# Shaping a nanobody against the putative RNase AF_2433

The nanobody covers a largely helical surface, with an adjoining loop, on the putative RNase AF_2433 from Archaeoglobus fulgidus.

Target sequence: MRRERYLEKIEYIVEALSEIPERVKTPIEVSGVFYNLLTSIESAMDISAMLVKDLGGRVEDDYSNVEMLKELGIIDEELAEGLKKCNGLRNWLVHRYNRVDKELVLSSVEEVKALLLKFIQRVEDVLEKIEP

Starting nanobody: EVQLVESGGGLVQPGGSLRLSCAASGRTSSIFIEAWYRQAPGKGRELVAGIALLGSLAYADSVKGRFTISRDNAKNTLYLQMNSLRPEDTAVYYCVALNDPSLAGLILDSDNLSYWGQGTLVTVSS

The two are predicted to dock like this:
Amino acid sequence: MRRERYLEKIEYIVEALSEIPERVKTPIEVSGVFYNLLTSIESAMDISAMLVKDLGGRVEDDYSNVEMLKELGIIDEELAEGLKKCNGLRNWLVHRYNRVDKELVLSSVEEVKALLLKFIQRVEDVLEKIEP
Amino acid sequence: EVQLVESGGGLVQPGGSLRLSCAASGRTSSIFIEAWYRQAPGKGRELVAGIALLGSLAYADSVKGRFTISRDNAKNTLYLQMNSLRPEDTAVYYCVALNDPSLAGLILDSDNLSYWGQGTLVTVSS
Repeated sequence: MRRERYLEKIEYIVEALSEIPERVKTPIEVSGVFYNLLTSIESAMDISAMLVKDLGGRVEDDYSNVEMLKELGIIDEELAEGLKKCNGLRNWLVHRYNRVDKELVLSSVEEVKALLLKFIQRVEDVLEKIEP
Repeated sequence: EVQLVESGGGLVQPGGSLRLSCAASGRTSSIFIEAWYRQAPGKGRELVAGIALLGSLAYADSVKGRFTISRDNAKNTLYLQMNSLRPEDTAVYYCVALNDPSLAGLILDSDNLSYWGQGTLVTVSS
């Protein structure tokens, strides 16, 4: 039951990332990429909060939850810093009403995908230890 | 606030080299993406080179193999090394930084979520 809630979030991230095209040509495709980046990062932050709670930590803001996972030894420093940067991008996407810098954000897509897939794998490894 | 100051532009012959610098000051801890853009006379701004969210380097096709972006974290300075310059590289070059509003203390509705320098002119002509 608990594992099923994690798997739902994980599957959402995988699906969102898979919908991002390799080439983006139109404004509507750009909006779709931004939406999938935003929602996949949000789901990763939700997973982080769930793990903090399930491991006996205090759930706080998204940056603090990621930092707690590092302190608990669940993720290493490189993954934690990457996740915090992803959260910064998500916050930027939420507040940005003009898309003048789209190419630079688009250049980060592959890095974000790789980082989030690495996080998902780490989450799955932890879940097997807790609920084999 | 963040201030970006470009330097290093000038007049150079085709095939020459220039190194641009962008010094950042102010609340720079909130910067998470950095780039060089350029604007040729009568044209829009275009991405030249960038350091993506997690450190990967991105280059416009027109400059690949000739330009190199780098960053000195201790000096808070972004660099663009431009080699094998061509007349079509003539433009005003701008440094730009994207800011995380939650880290910058800009929780209030601020329109300035990206910071641009004033630009430095690069002219490539014989």

All structures and outcomes here are computed, and none has been checked by experiment. Numbering runs sequentially along each chain rather than following an antibody scheme. Each round is compared with the baseline, the best design so far.

## Round 1: L98R+D100V

Problem: What is the binding consequence of L98R+D100V?

Solution: Predicted binding is greatly reduced, so the baseline stays. In the binder's CDR3, Leu98 rests against target Trp92, while Asp100 hydrogen-bonds to target Tyr63 and touches Gly88. The variant cannot be placed reliably. Adding charge at a nonpolar contact or removing the hydrogen-bonding group could each be responsible.

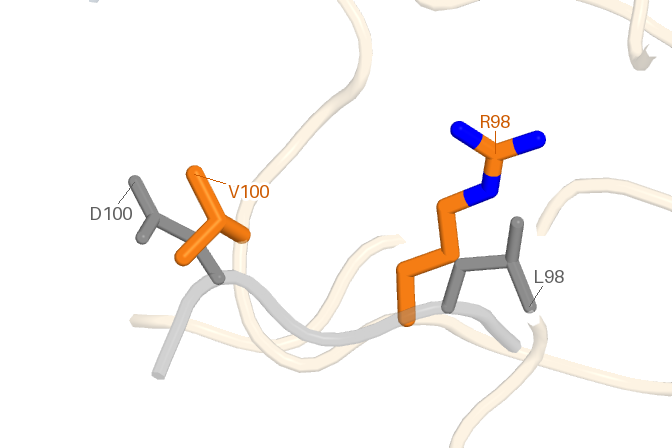
L98R+D100V, with the old binder overlaid on the new pose and no target residue near enough to draw; close-ups show old side chains gray, new ones orange and target residues blue. Only one of the repeated predictions is pictured each time, with dashes for its possible hydrogen bonds; a bond that most other predictions lack is treated as absent in the text.

## Round 2: F32L+L113T

Problem: How does F32L+L113T affect the bound state?

Solution: The modelled bound state is greatly stabilised, and both edits carry forward. In CDR1, Phe32 touches target Gly88, Leu89 and Trp92, whereas leucine keeps only Gly88. In CDR3, Leu113 lies against target His95 and Arg96, whereas threonine contacts and hydrogen-bonds to Trp92. Binder Pro101 also gains contact with that tryptophan. Removing the phenyl ring may let CDR3 settle around it, though neither edit is tested alone.

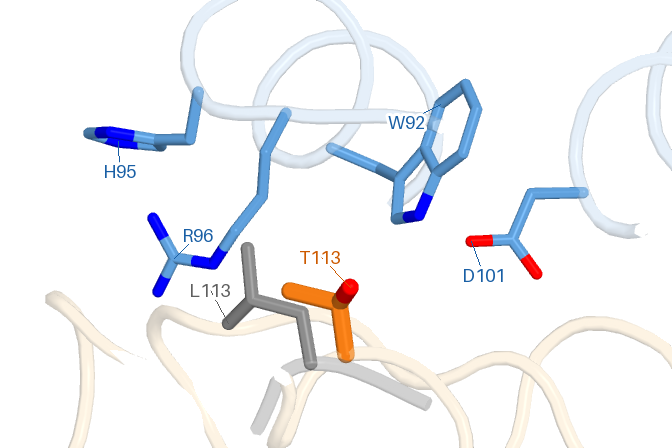
L113T with target Trp92, His95, Arg96 and Asp101.

## Round 3: L54F+S56F+L98W+S114Y

Problem: Does the binder attach better after L54F+S56F+L98W+S114Y?

Solution: No, it is predicted to attach far less well, and the baseline stands. In CDR2, Leu54 nestles among target Gly82, Lys85, Glu111 and Leu115, and Ser56 hydrogen-bonds to that glutamate. In CDR3, Leu98 meets target Trp92, Asp101 and Leu104, and Ser114 hydrogen-bonds to that aspartate. With aromatic replacements, no dependable pose emerges, perhaps because the rings crowd these sites.

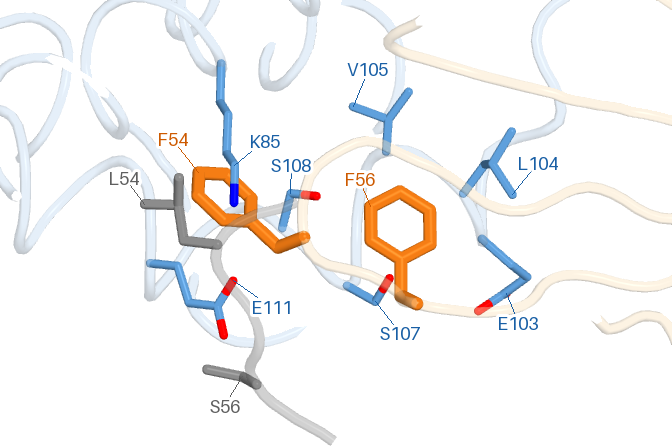
L54F+S56F with target residues including Lys85, Ser108 and Glu111.

## Round 4: S102V+I107P+L108P+D109G

Problem: Does S102V+I107P+L108P+D109G improve or worsen binding?

Solution: It slightly improves predicted binding and becomes the baseline. Binder position 102 trades a hydrogen bond to target Asn91 for packing against it. The other CDR3 positions previously lack steady contact; now Pro107 and Gly109 graze target His95. Proline and glycine may favor a suitable loop shape, but the contacts leave the gain unexplained.

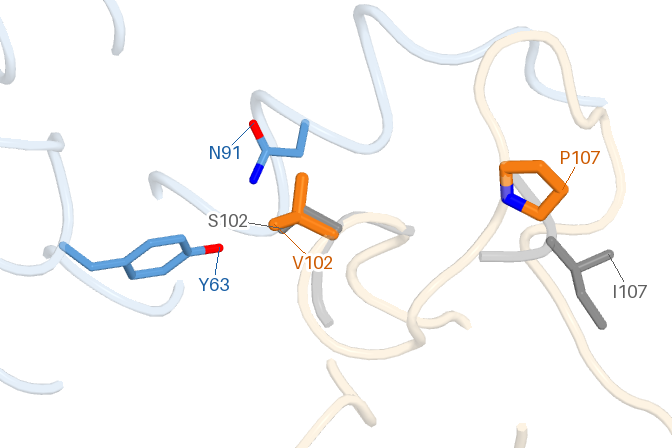
S102V+I107P with target Tyr63 and Asn91.

## Round 5: L53R

Problem: Is L53R harmful or helpful?

Solution: Apparently very harmful to predicted binding, so it is dropped. Leu53 in CDR2 sits against target Lys85, Cys86 and Leu89, with backbone hydrogen bonds to Ser108 and Glu111. Arginine leaves the binder without a reliable placement. Its long, positive side chain probably suits neither the nonpolar patch nor the nearby lysine.

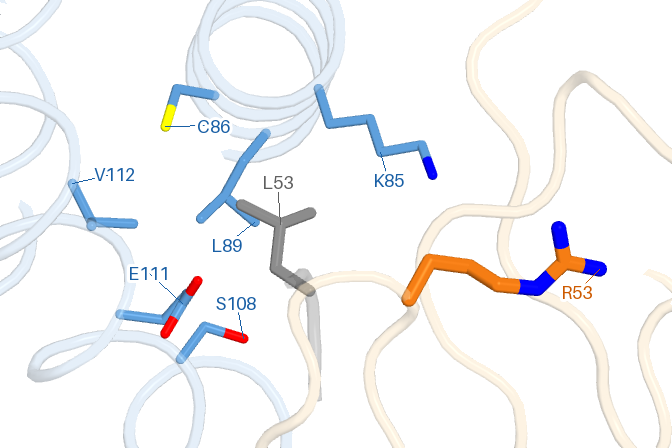
L53R with target residues including Lys85, Cys86 and Leu89.

## Round 6: A35M+A52S+A58D+P101Y

Problem: Is A35M+A52S+A58D+P101Y at least as good as the baseline?

Solution: No, it falls short in the prediction and is set aside. Binder Met35 adds target Asp101 to alanine's Leu104 contact. Binder position 52 exchanges packing on target Ser108 for a hydrogen bond to Glu111, and binder Asp58 newly brushes target Leu104 and Ser107. Binder Tyr101 hydrogen-bonds to target His95 but loses proline's contact with Trp92. New hydrogen bonds evidently do not guarantee a gain, and no single edit can be blamed.

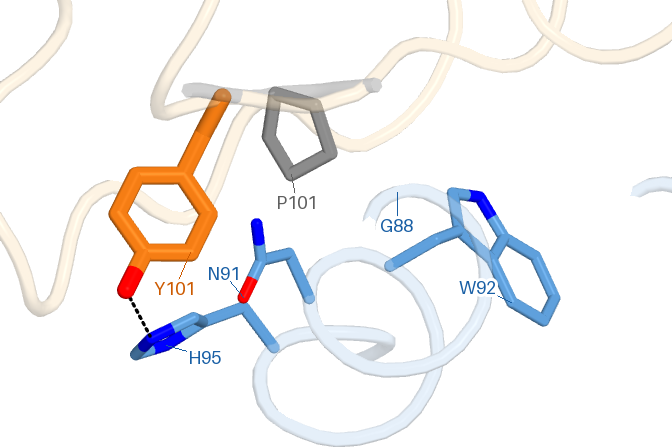
P101Y with target Gly88, Asn91, Trp92 and His95.

## Round 7: P101L

Problem: What does P101L mean for binding?

Solution: Predicted binding is essentially unaltered, and proline stays. Binder Pro101 touches target Asn91, Trp92 and His95, while leucine retains only His95. New contacts from binder Val96 to target Leu104 and binder Val102 to target Tyr63 may compensate.

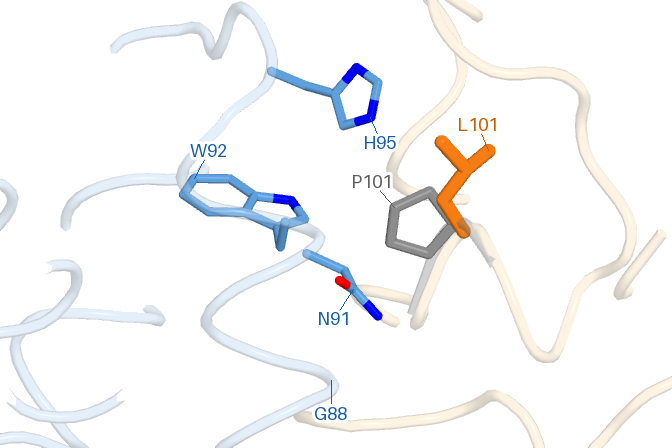
P101L with target Gly88, Asn91, Trp92 and His95.

## Round 8: I33Q+L53Y+L106Y+S110Y

Problem: How would you characterise the impact of I33Q+L53Y+L106Y+S110Y on the bound state?

Solution: The computed bound state is strongly destabilised, and the baseline holds. In CDR1, Ile33 contacts target Leu104 and Val105; glutamine loses Val105 but hydrogen-bonds to Ser108 and the Leu104 backbone. Binder Tyr53 leaves target Cys86 and Leu89 for Gly82, Val112 and Leu115, and leucine's backbone hydrogen bonds disappear. Binder positions 106 and 110 make little or no contact either way. Disturbed nonpolar packing is a plausible cause.

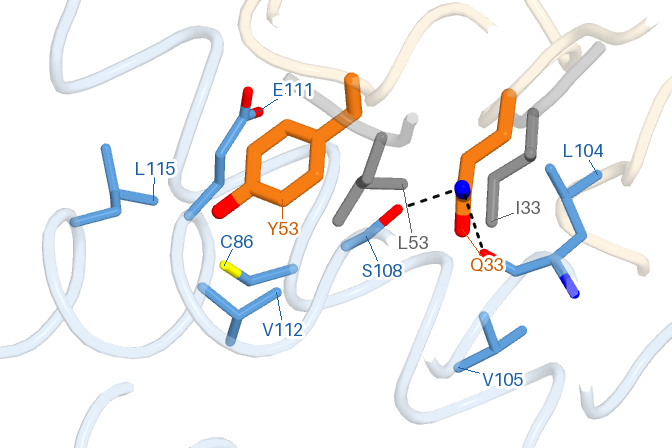
I33Q+L53Y with target residues including Cys86, Leu104, Ser108 and Leu115.

## Round 9: L32Q+S56H+L103F+D111K

Problem: After L32Q+S56H+L103F+D111K, does the binder attach better than before?

Solution: No, it is expected to attach much less well, so nothing is kept. In the baseline, binder Leu32, Leu103 and Asp111 touch target Gly88, Tyr63 and Arg96 respectively, and binder Ser56 hydrogen-bonds to target Glu111. The variant has no trustworthy pose. Placing lysine near arginine or losing the serine hydroxyl might contribute.

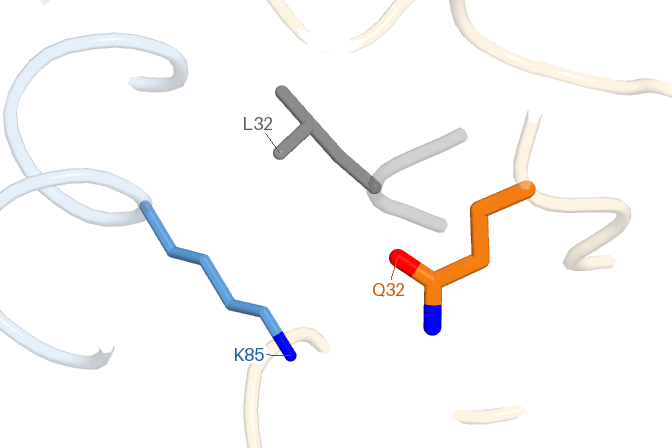
L32Q with target Lys85, the old binder overlaid on the new pose.

## Round 10: L54R

Problem: Does L54R improve or worsen binding?

Solution: It worsens predicted binding, and leucine stays. Binder Arg54 keeps target Gly82 and Glu111 and hydrogen-bonds to the Glu78 backbone, but gives up leucine's contacts with Lys85 and Leu115. Neighbouring binder Leu53 also loses target Leu89. The new polar bond seemingly cannot repay the lost hydrophobic packing.

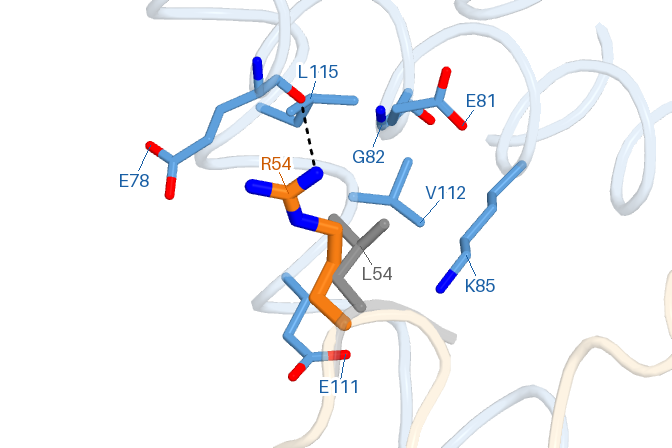
L54R with target residues including Glu78, Gly82, Lys85 and Leu115.

## Round 11: N99V

Problem: Is N99V harmful or helpful?

Solution: Slightly helpful, according to the prediction, and it joins the baseline. Asparagine and valine at this CDR3 position both merely skim target Trp92. Binder Gly109 gains a backbone hydrogen bond to target His95, so the benefit may come indirectly through loop shape.

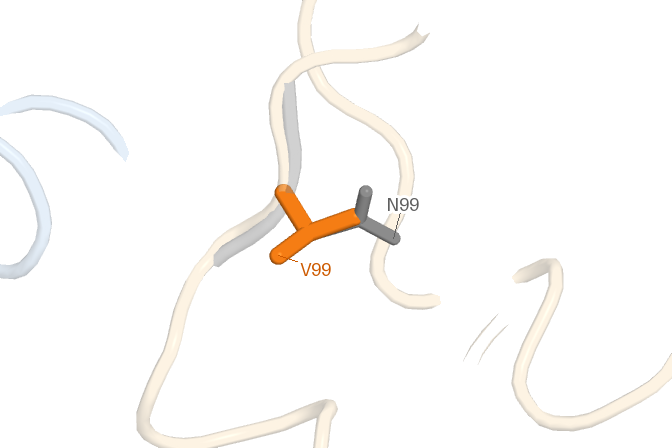
N99V, with no target residue near enough to draw.

## Round 12: L57P+P108E

Problem: Does L57P+P108E clear the bar set by the baseline?

Solution: Yes, it roughly matches it in predicted binding, though it is not adopted. Binder position 57 in CDR2 has no steady contact with either side chain, and position 108 in CDR3 only grazes target His95. Their peripheral location may explain the tolerance.

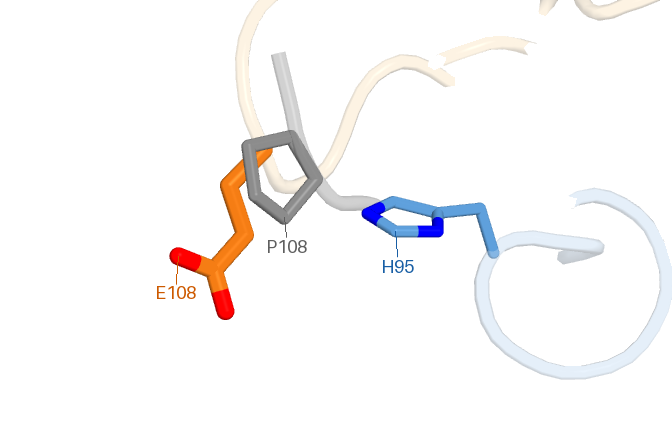
P108E with target His95.

## Round 13: I33V+L53D+G55H+T113I

Problem: What is the binding consequence of I33V+L53D+G55H+T113I?

Solution: Predicted binding is sharply reduced, and the baseline remains. Beforehand, binder Ile33 covers target Leu104 and Val105, binder Gly55 skims target Glu111, and binder Thr113 hydrogen-bonds to target Trp92, which isoleucine's side chain cannot do. The variant cannot be positioned with confidence. Charge at binder position 53, facing target Cys86 and Leu89, is a likely problem given round 5, but is not isolated here.

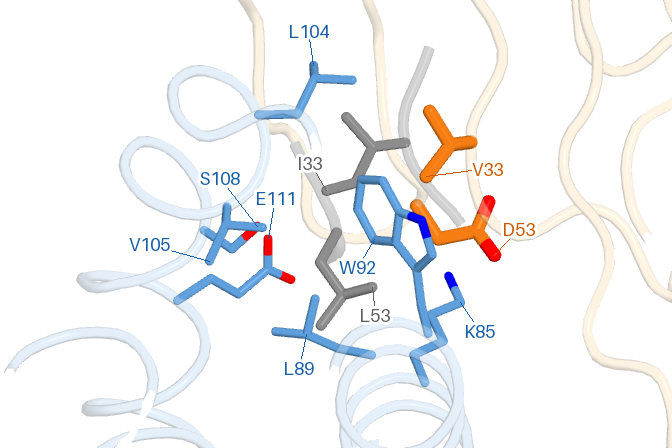
I33V+L53D with target residues including Lys85, Leu89, Leu104 and Val105.

## Round 14: A52T+S110D

Problem: How does A52T+S110D affect the bound state?

Solution: The modelled bound state is about as stable as before, and neither edit is kept. Binder Thr52 retains alanine's contact with target Ser108, adds Ser107 and hydrogen-bonds to Glu111. Binder Asp110, like serine, only brushes target His95. Backbone hydrogen bonds lost at binder Ser56 and Gly109 may cancel any gain.

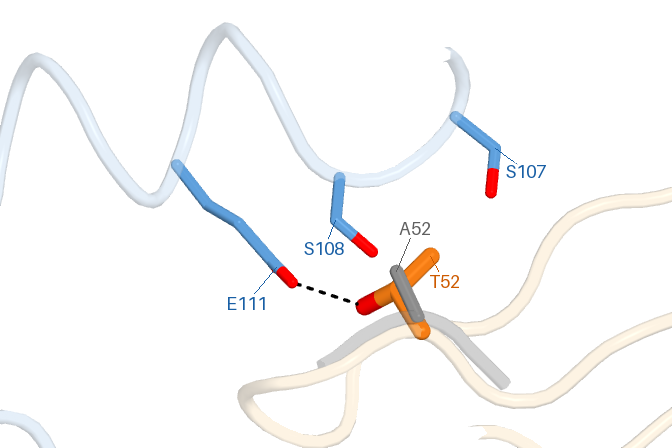
A52T with target Ser107, Ser108 and Glu111.

## Round 15: L32W+V99A

Problem: Does the binder attach better after L32W+V99A?

Solution: No, it is predicted to attach less well, so the baseline stays. Binder Trp32 meets target Leu89 and Trp92 instead of Gly88, while binder position 99 still barely reaches the target. Binder Asp100 and Leu103 lose their contacts with target Tyr63. As round 2 also suggests, a ring at position 32 may hinder CDR3, although V99A could contribute.

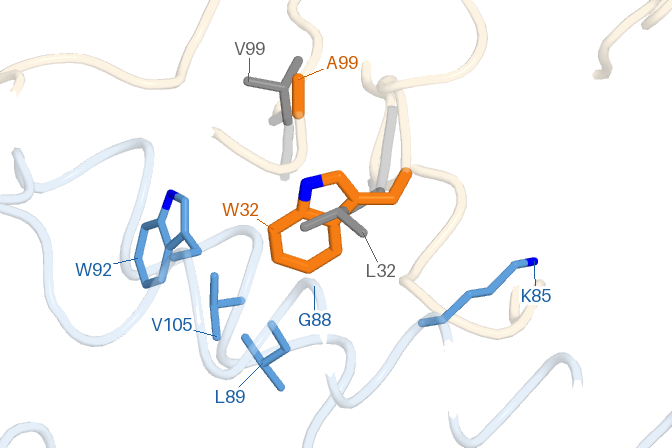
L32W+V99A with target residues including Gly88, Leu89 and Trp92.

## Round 16: G109D+S114D

Problem: Does G109D+S114D improve or worsen binding?

Solution: Neither; it looks neutral in the prediction, and the baseline is unchanged. The backbone hydrogen bond at binder position 109 moves from target His95 to Tyr97. Binder Asp114 replaces serine's bond to target Asp101 with one to Trp92, and lies against Trp92 and Val100. These exchanges appear to balance.

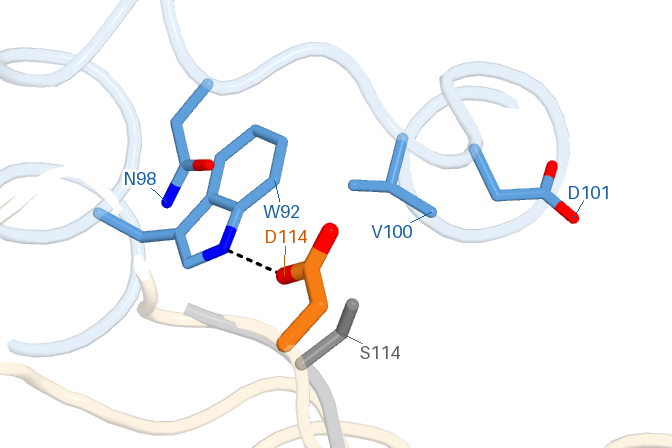
S114D with target Trp92, Asn98, Val100 and Asp101.

## What this target wants from a binder

The best design carries F32L+N99V+S102V+I107P+L108P+D109G+L113T. It is predicted to bind far better than the start, with a confidently modelled interface.

Final sequence: EVQLVESGGGLVQPGGSLRLSCAASGRTSSILIEAWYRQAPGKGRELVAGIALLGSLAYADSVKGRFTISRDNAKNTLYLQMNSLRPEDTAVYYCVALVDPVLAGLPPGSDNTSYWGQGTLVTVSS

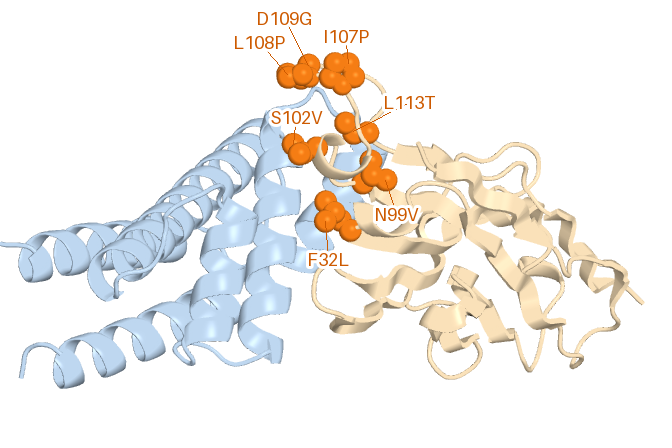
The final complex, with the target pale blue, the binder pale orange and side chains that differ from the start as orange spheres.

The predictions favor aliphatic side chains against the target's helices: binder Leu53 on target Cys86 and Leu89, binder Leu54 on target Leu115, and binder Ile33 and Leu98 on target Leu104. Single edits support Leu53 and Leu54 most directly. Around target Trp92, the favored pairing is leucine at binder position 32 with threonine at 113. The best design also keeps small hydrogen-bonding residues, with binder Ser56 facing target Glu111 and binder Asp100 facing target Tyr63 and Asn91.

Binder positions 52, 57, 101, 108, 109, 110 and 114 tolerate some variation. The predictions disfavor arginine at 53 or 54 and, on the less certain evidence of combined edits, aromatic rings at 32, 53, 54, 56 or 98 and charge at 98. Extra hydrogen bonds appear to offer little when they cost nonpolar packing.